Designing a minibinder against a Chromatiaceae peptidase domain protein

The binder covers a surface of strands and loops, where exposed hydrophobic side chains lie among polar groups and accessible backbone. This surface belongs to a peptidase S24/S26A/S26B/S26C domain-containing protein from Chromatiaceae. Every structure and binding outcome here comes from computation, not from experiment.

Target sequence: MPTLFIQRLSQTRITHTSEWIDPGTASMTALPLMGRVSAGRPLEAIEDPNWIEVPEQLAQNAQFALRVRGDSMTEDQIEDGDLILIQPRPNVSDGEVVVALIDGNEATLKRFFRESNHIRLQPAKTGMAPLRYRLDQVEVIGTVTAIMRVVTSGQHDLDD

Starting binder, 63 residues: METREEKLTRLSLEMQRLNAEQREIAEEYHKSPDGKRQRELFSEFMPKAYAYAEAQEEYEELA

Predicted starting complex, target first:
Amino acid sequence: MPTLFIQRLSQTRITHTSEWIDPGTASMTALPLMGRVSAGRPLEAIEDPNWIEVPEQLAQNAQFALRVRGDSMTEDQIEDGDLILIQPRPNVSDGEVVVALIDGNEATLKRFFRESNHIRLQPAKTGMAPLRYRLDQVEVIGTVTAIMRVVTSGQHDLDD
Amino acid sequence: METREEKLTRLSLEMQRLNAEQREIAEEYHKSPDGKRQRELFSEFMPKAYAYAEAQEEYEELA
Repeated sequence: MPTLFIQRLSQTRITHTSEWIDPGTASMTALPLMGRVSAGRPLEAIEDPNWIEVPEQLAQNAQFALRVRGDSMTEDQIEDGDLILIQPRPNVSDGEVVVALIDGNEATLKRFFRESNHIRLQPAKTGMAPLRYRLDQVEVIGTVTAIMRVVTSGQHDLDD
Repeated sequence: METREEKLTRLSLEMQRLNAEQREIAEEYHKSPDGKRQRELFSEFMPKAYAYAEAQEEYEELA
């Protein structure tokens, strides 16, 4: 039976509040899956089912989900293939994990920092340099409020 | 001269309408055969998602 691995994120920094949920015992609701986010590319088409089931409490602050492609956020425990839940917000606080469009085209998943005349988008992977953009180049789509990963029940029994 | 209760009702109805519009766009998004059309539909989706989030915030402040 599949199990959900859930990680909730705070507004200003990732809080590593993790839990395992059996979908059969939780109140669930549906969010639309609206694409994949890969660094440096437009939002990509989805061939997966168009709606995902999420626990209702996670959906309260989210309007849609995206699939993660790539590994630029692994130090924030966001892995390739994860589902990220998005709260639509054009204005965000420093340190939040955001999805943003660059120059109206390229989607990116990074930590957001506002500098005096620039926005710094910071990867969370060792050795990756930040990218800086003028304010008018960046459109924040929203913040990541939660991460979901579907696993088989035996995979999370690594520790007692 | 809108009362608090009338405003809460209007915001709730607005959120319901915006949610239905977002669902219609999401359904068309998933039927679309190419990424250019999907990107256009995402661009139509996002203003409604922002409007929903704004209405929800205002509703929660009043409630």

The binder's first helix lies against target Pro32, Met34 and Trp51, while its second crosses target Phe64, Ile141 and Pro88. Each variant makes one or more swaps in the incumbent, the best design so far.

Phenylalanine in place of His30 probably improves predicted binding. On the first helix, histidine touches target Asn50 and hydrogen bonds to the backbone of Leu33. Phenylalanine gives up that bond but nestles against target Pro32, Pro49, Asn50 and Trp51, whose several rings plausibly suit a nonpolar partner. Binder Glu27 also gains a hydrogen bond to target Trp51. The swap is kept.

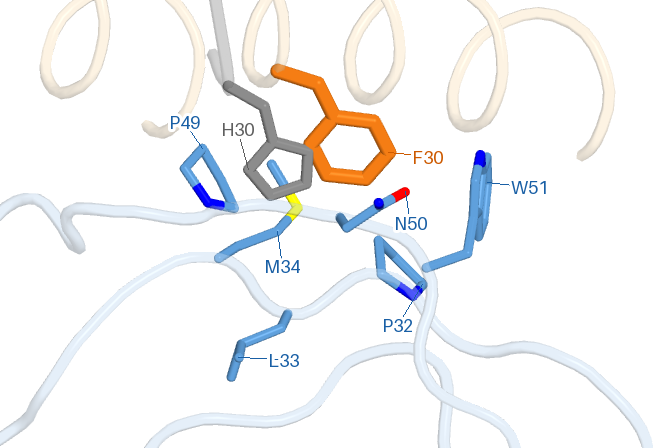
Phenylalanine (orange) in place of His30 (gray), with target residues including Pro32, Pro49, Asn50 and Trp51 (blue). The close-ups each come from a single predicted structure, whose polar contacts are dashed; the text follows the consensus of the predictions, so the two can differ.

In terms of predicted binding, tryptophan in place of Ala49 presumably makes the binder far inferior to the incumbent. Alanine, on the second helix, rests against target Pro88, and with tryptophan the binder cannot be placed reliably. There seems to be no room for so large a ring, and alanine stays.

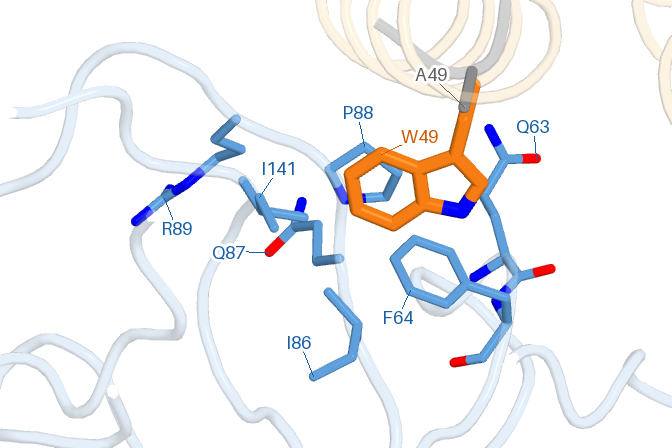
Tryptophan in place of Ala49, overlaid on the earlier pose near target Gln63, Phe64 and Pro88.

In this model, alanine in place of Phe45 appears to leave the binder much worse at binding the target. The phenylalanine spans target Pro32, Met34 and Phe64, and without it no convincing complex emerges. A methyl group likely cannot cover this hydrophobic patch, so Phe45 remains.

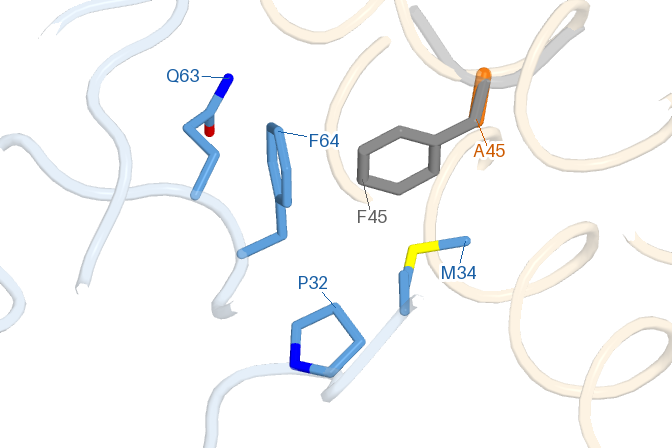
Alanine in place of Phe45, overlaid on the earlier pose near target Pro32, Met34 and Phe64.

Threonine in place of Lys7 probably makes little difference to computed binding. Neither residue, early in the first helix, keeps contact with the target, and the incumbent stands.

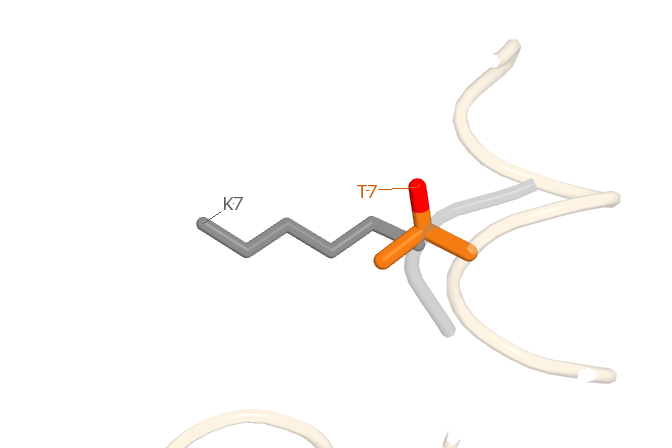
Threonine in place of Lys7, with no target residue close enough to draw.

For modelled binding, threonine in place of Ala53 presumably makes the binder superior to the incumbent. Alanine only grazes target Pro88, whereas threonine hydrogen bonds to its backbone, suggesting that a short polar side chain suits this spot. Binder Glu57 gains a salt bridge with target Arg89, although binder Tyr50 stops packing against target Ile141. Thr53 is carried forward.

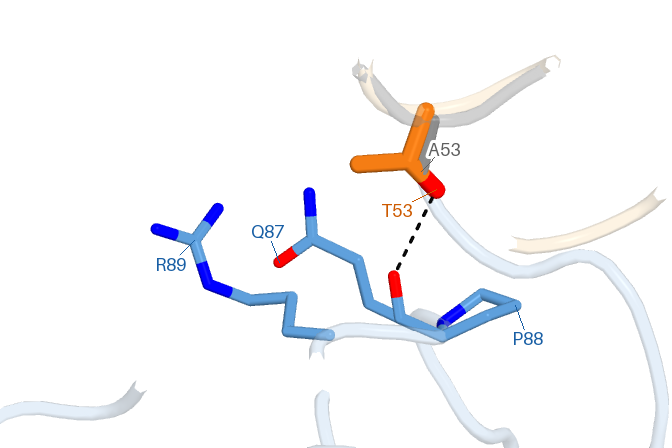
Threonine in place of Ala53, beside target Gln87, Pro88 and Arg89.

In this model, arginine in place of Ser43 and glycine in place of Ala49 appear to leave the binder better at binding. Serine has no lasting contact, and arginine just brushes target Gly104 and Glu139. Glycine trades alanine's contact with target Pro88 for a hydrogen bond from its own backbone to target Gln63. Binder Thr53 also bonds to that glutamine, and binder Met46 reaches target Pro88. Losing the methyl may let the helix settle closer, but neither swap is tested alone. Both are kept.

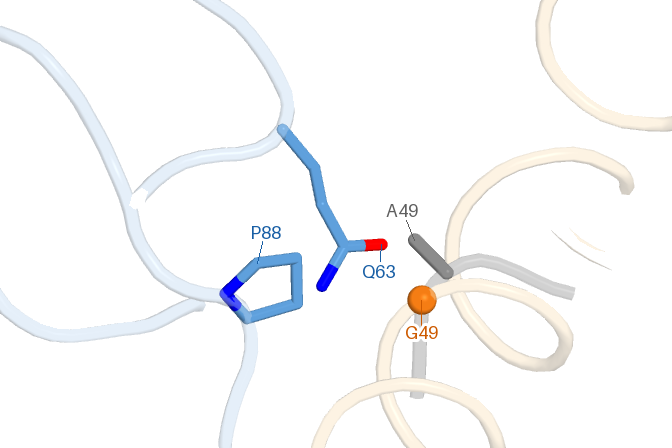
Glycine in place of Ala49, beside target Gln63 and Pro88.

Aspartate in place of Gln38, valine in place of both Phe42 and Met46, and glutamine in place of Arg43 probably leave predicted binding about the same. Phe42 covers target Met34, Leu43, Phe64 and Ile141, while its replacement touches only Leu101. Binder Val46 retains just target Ile141, and the new polar residues make little or no contact. Binder Leu41 now meets target Met34 and Phe64, which may compensate. The incumbent stays.

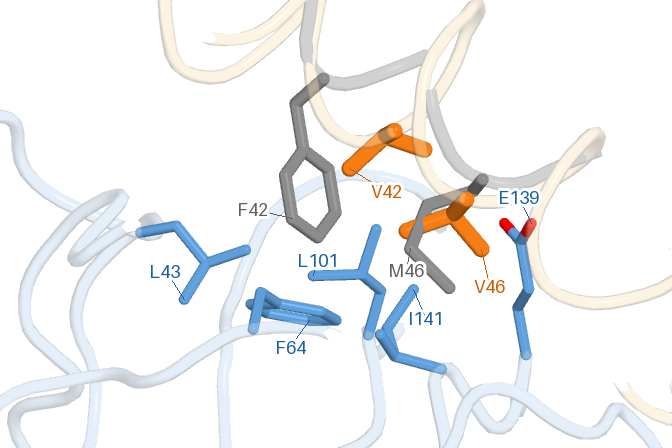
Valines in place of Phe42 and Met46, with the old binder overlaid on the new pose near target Phe64, Leu101 and Ile141.

In terms of computed binding, leucine in place of Phe30 and serine in place of Phe42 presumably make the binder far inferior to the incumbent. Leucine keeps the same partners as Phe30, but serine scarcely reaches target Met34, and binder Phe45 loses target Pro32. Uncovering the hydrophobic patch beneath binder position 42 is the likelier cause, though the swaps are not separated. Both are dropped.

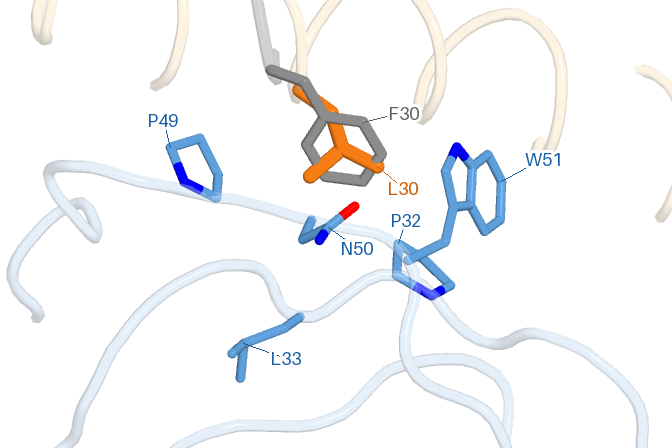
Leucine in place of Phe30, beside target Pro32, Pro49, Asn50 and Trp51.

In this model, phenylalanine in place of Tyr29, aspartate in place of Phe30, tyrosine in place of Gln38 and asparagine in place of Phe42 appear to leave binding much worse. Binder position 29 loses its bond to the backbone of target Met34, and binder Asp30 finds no steady partner. The pose shifts, with binder Tyr38 against target Leu66, Leu101, Ala107 and Ile141, and binder Asn42 bonded to target Glu139. These contacts apparently cannot replace the lost aromatic packing, and nothing is kept.

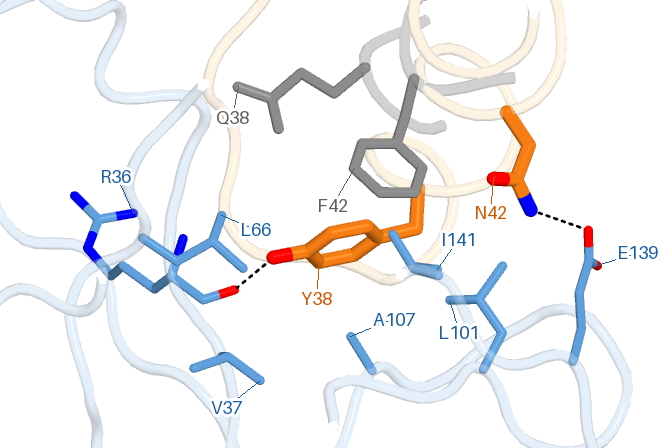
Tyrosine in place of Gln38 and asparagine in place of Phe42, with the old binder overlaid on the new pose near target Leu101, Glu139 and Ile141.

Lysine in place of Gln38 probably makes no real difference to predicted binding. Both long polar side chains lean on target Ala45. Binder Phe42 loses target Ile141 and binder Tyr50 loses its bond to target Val140, at no evident cost. Glutamine stays.

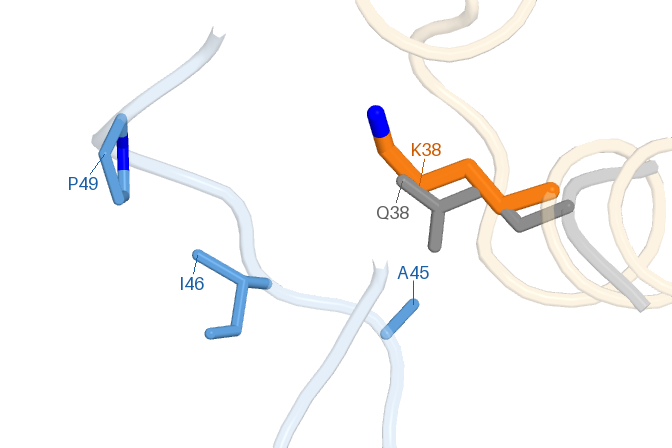
Lysine in place of Gln38, beside target Ala45, Ile46 and Pro49.

For modelled binding, tryptophan in place of Phe42, isoleucine in place of Phe45, phenylalanine in place of Met46 and methionine in place of Glu57 presumably make the binder inferior to the incumbent. Tryptophan covers much of the old patch and the new phenylalanine meets target Leu101 and Ile141, but isoleucine holds only target Met34. The salt bridge to target Arg89 disappears, as do the bonds from binder Gly49 and Thr53 to target Gln63. Shape seems to matter beyond hydrophobicity, and the set is discarded.

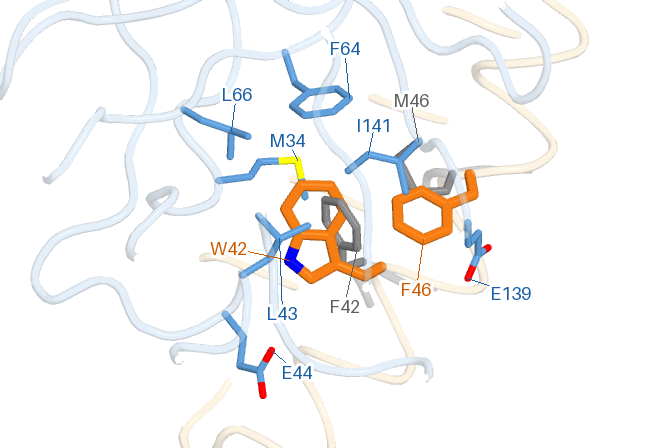
Tryptophan in place of Phe42 and phenylalanine in place of Met46, near target Met34, Leu43, Phe64 and Ile141.

In this model, leucine in place of Met46 appears to leave the binder no better or worse at binding. Leucine loses target Pro88 but keeps Phe64 and Ile141, so a similarly sized hydrophobic residue seems sufficient. Methionine remains.

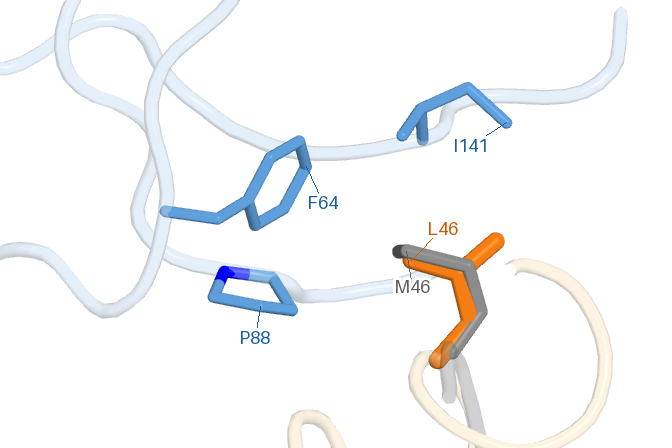
Leucine in place of Met46, beside target Phe64, Pro88 and Ile141.

Serine in place of Asp34 probably has little effect on computed binding. Neither residue in this binder loop engages the target steadily, and the swap is not adopted.

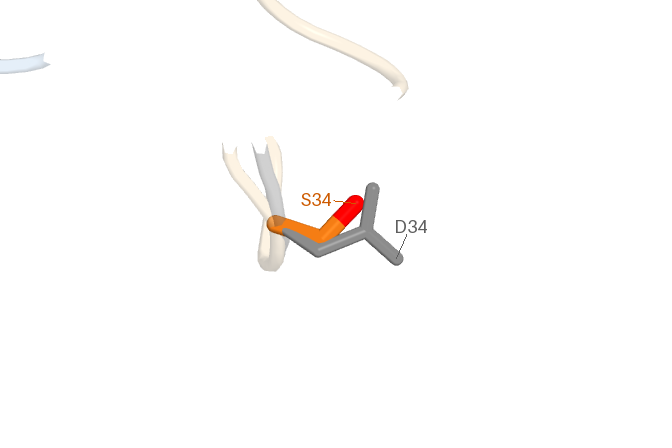
Serine in place of Asp34, with no target residue close enough to draw.

In terms of predicted binding, alanine in place of Glu27, arginine in place of Tyr52, tyrosine in place of Gln56 and aspartate in place of Glu57 presumably make the binder superior to the incumbent. Alanine largely releases target Trp51, while arginine still lies against target Gln63 and aspartate preserves the salt bridge to target Arg89. Tyrosine exchanges a bond to the backbone of target Gln60 for packing against Gln60 and Asn61. Binder Arg39 also gains a salt bridge with target Glu44. The new packing and charge pairing may both help, but no single swap can take the credit. All four are carried forward.

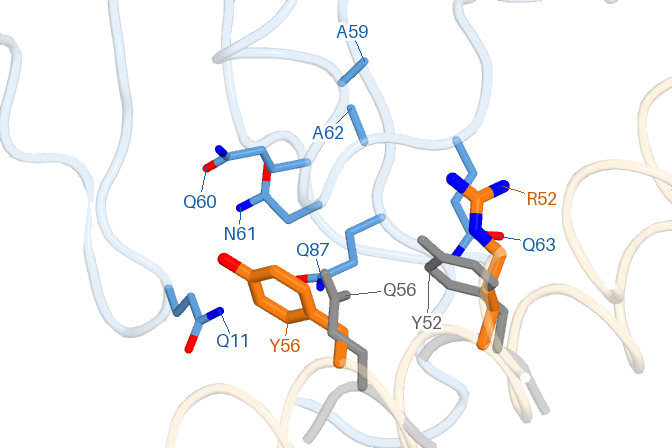
Tyrosine in place of Gln56 and arginine in place of Tyr52, near target Gln60, Asn61 and Gln63.

In this model, leucine in place of Arg23, aspartate in place of Arg43, and asparagine in place of both Tyr50 and Tyr56 appear to leave the binder worse at binding. Leucine still touches target Trp51 but lacks arginine's bond to the backbone of target Ala30. Aspartate forfeits the salt bridge that Arg43 now makes with target Glu139, and may repel that residue. The asparagines hydrogen bond to target Arg89 and Asn61 but offer less packing than the rings. The incumbent holds.

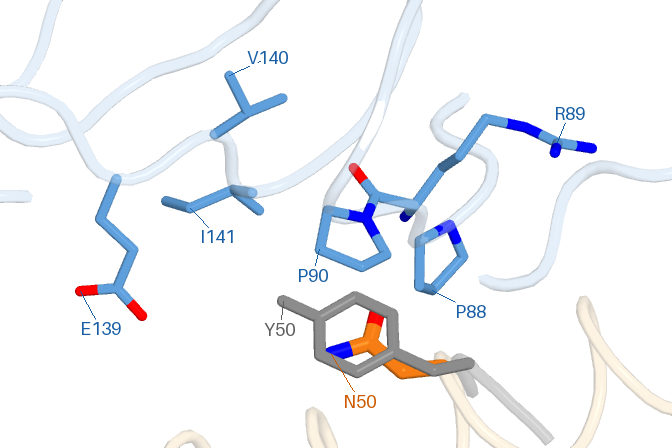
Asparagine in place of Tyr50, beside target Pro88, Arg89 and Pro90.

Glutamate in place of Arg23, arginine in place of Tyr29, asparagine in place of Arg39 and tyrosine in place of Gly49 probably impair predicted binding severely. The original residues bond to target Ala30, Met34, Glu44 and Gln63, respectively, and the variant has no dependable placement. Crowding at binder position 49 would fit the earlier tryptophan result, but any of the swaps could contribute. None is kept.

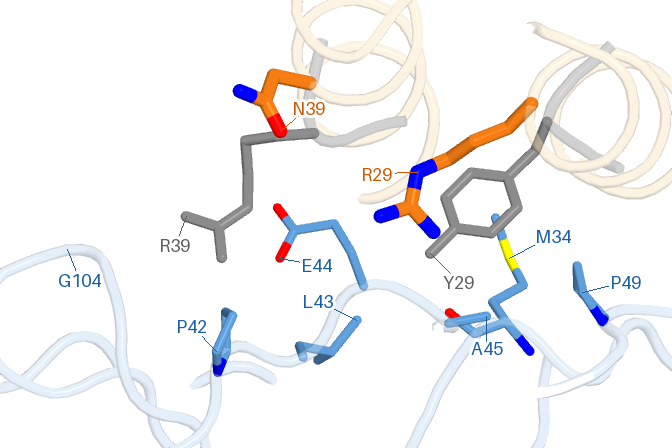
Asparagine in place of Arg39 and arginine in place of Tyr29, overlaid on the earlier pose near target Met34, Glu44 and Pro49.

For computed binding, proline in place of Arg23 and histidine in place of Tyr50 presumably make the binder far inferior to the incumbent. Histidine retains target Pro88, Arg89 and Pro90, and proline retains target Trp51, though the links to target Ala30 and Glu44 vanish. Contacts alone hardly explain so large a drop; proline may disturb the first helix. Both swaps are rejected.

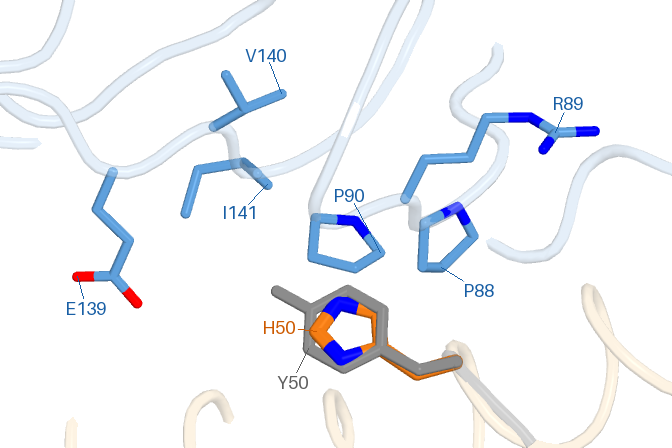
Histidine in place of Tyr50, beside target Pro88, Arg89 and Pro90.

In this model, leucine in place of Tyr29, tryptophan in place of Met46, and lysine in place of both Tyr50 and Arg52 appear to leave binding much worse. The complex is too uncertain for new contacts to be read. Removing the rings from target Met34 and Pro88 may hurt, as may extra bulk near target Phe64. The incumbent is unchanged.

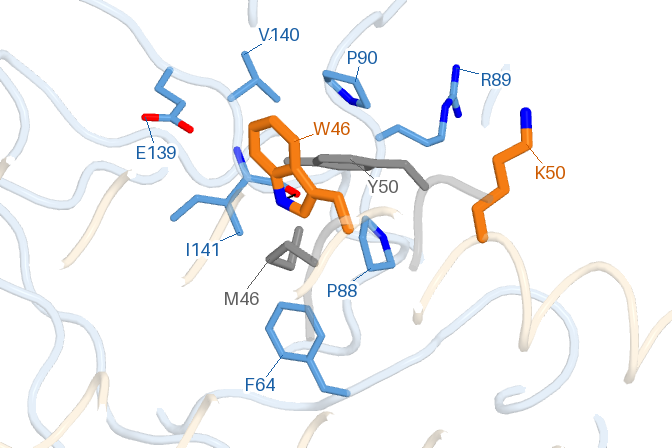
Tryptophan in place of Met46 and lysine in place of Tyr50, overlaid on the earlier pose near target Phe64, Pro88 and Ile141.

Tyrosine in place of Gln38 probably impairs predicted binding. Glutamine now rests on target Glu44, whereas tyrosine spreads over target Met34, Gly35, Leu43, Glu44 and Ala45 and bonds to the Met34 backbone. However, binder Tyr29 loses its hold on that methionine, and binder Arg39 loses its salt bridge. The new ring seems to gain contacts at its neighbours' expense, so glutamine stays.

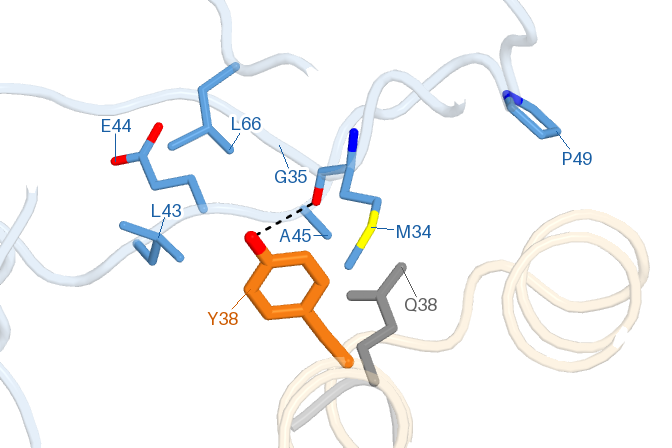
Tyrosine in place of Gln38, near target Met34, Leu43, Glu44 and Ala45.

The best design overall carries Ala27, Phe30, Arg43, Gly49, Arg52, Thr53, Tyr56 and Asp57. It is predicted to bind far better than the starting binder, with a confidently modelled interface.

Final binder: METREEKLTRLSLEMQRLNAEQREIAAEYFKSPDGKRQRELFREFMPKGYARTEAYDEYEELA

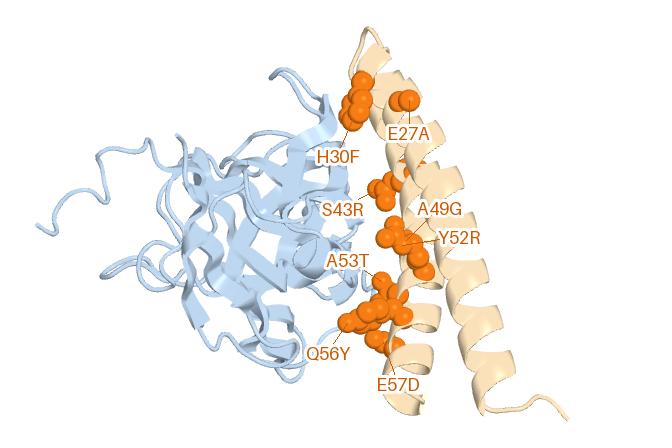
The final complex, with the target pale blue, the binder pale orange and the side chains that differ from the start as orange spheres.

The predictions favor a fitted hydrophobic core. Binder Phe30 sits among target Pro32, Pro49 and Trp51, while binder Phe42 and Phe45 cover the patch around target Phe64, supported by methionine or leucine at binder position 46. They favor a tiny residue at binder position 49 and threonine at 53, near target Gln63 and Pro88.

Around this core, the favored binder bonds to target backbone through Arg23 and Tyr29 and lays the rings of Tyr50 and Tyr56 on the surface. Its Arg39, Arg43 and Asp57 pair with target Glu44, Glu139 and Arg89, respectively, although support for these outer positions comes from grouped swaps. Within the binder, the predictions argue against bulk at 49, alanine at 45 and tyrosine at 38, and less directly against small polar residues at 42 and proline in the first helix.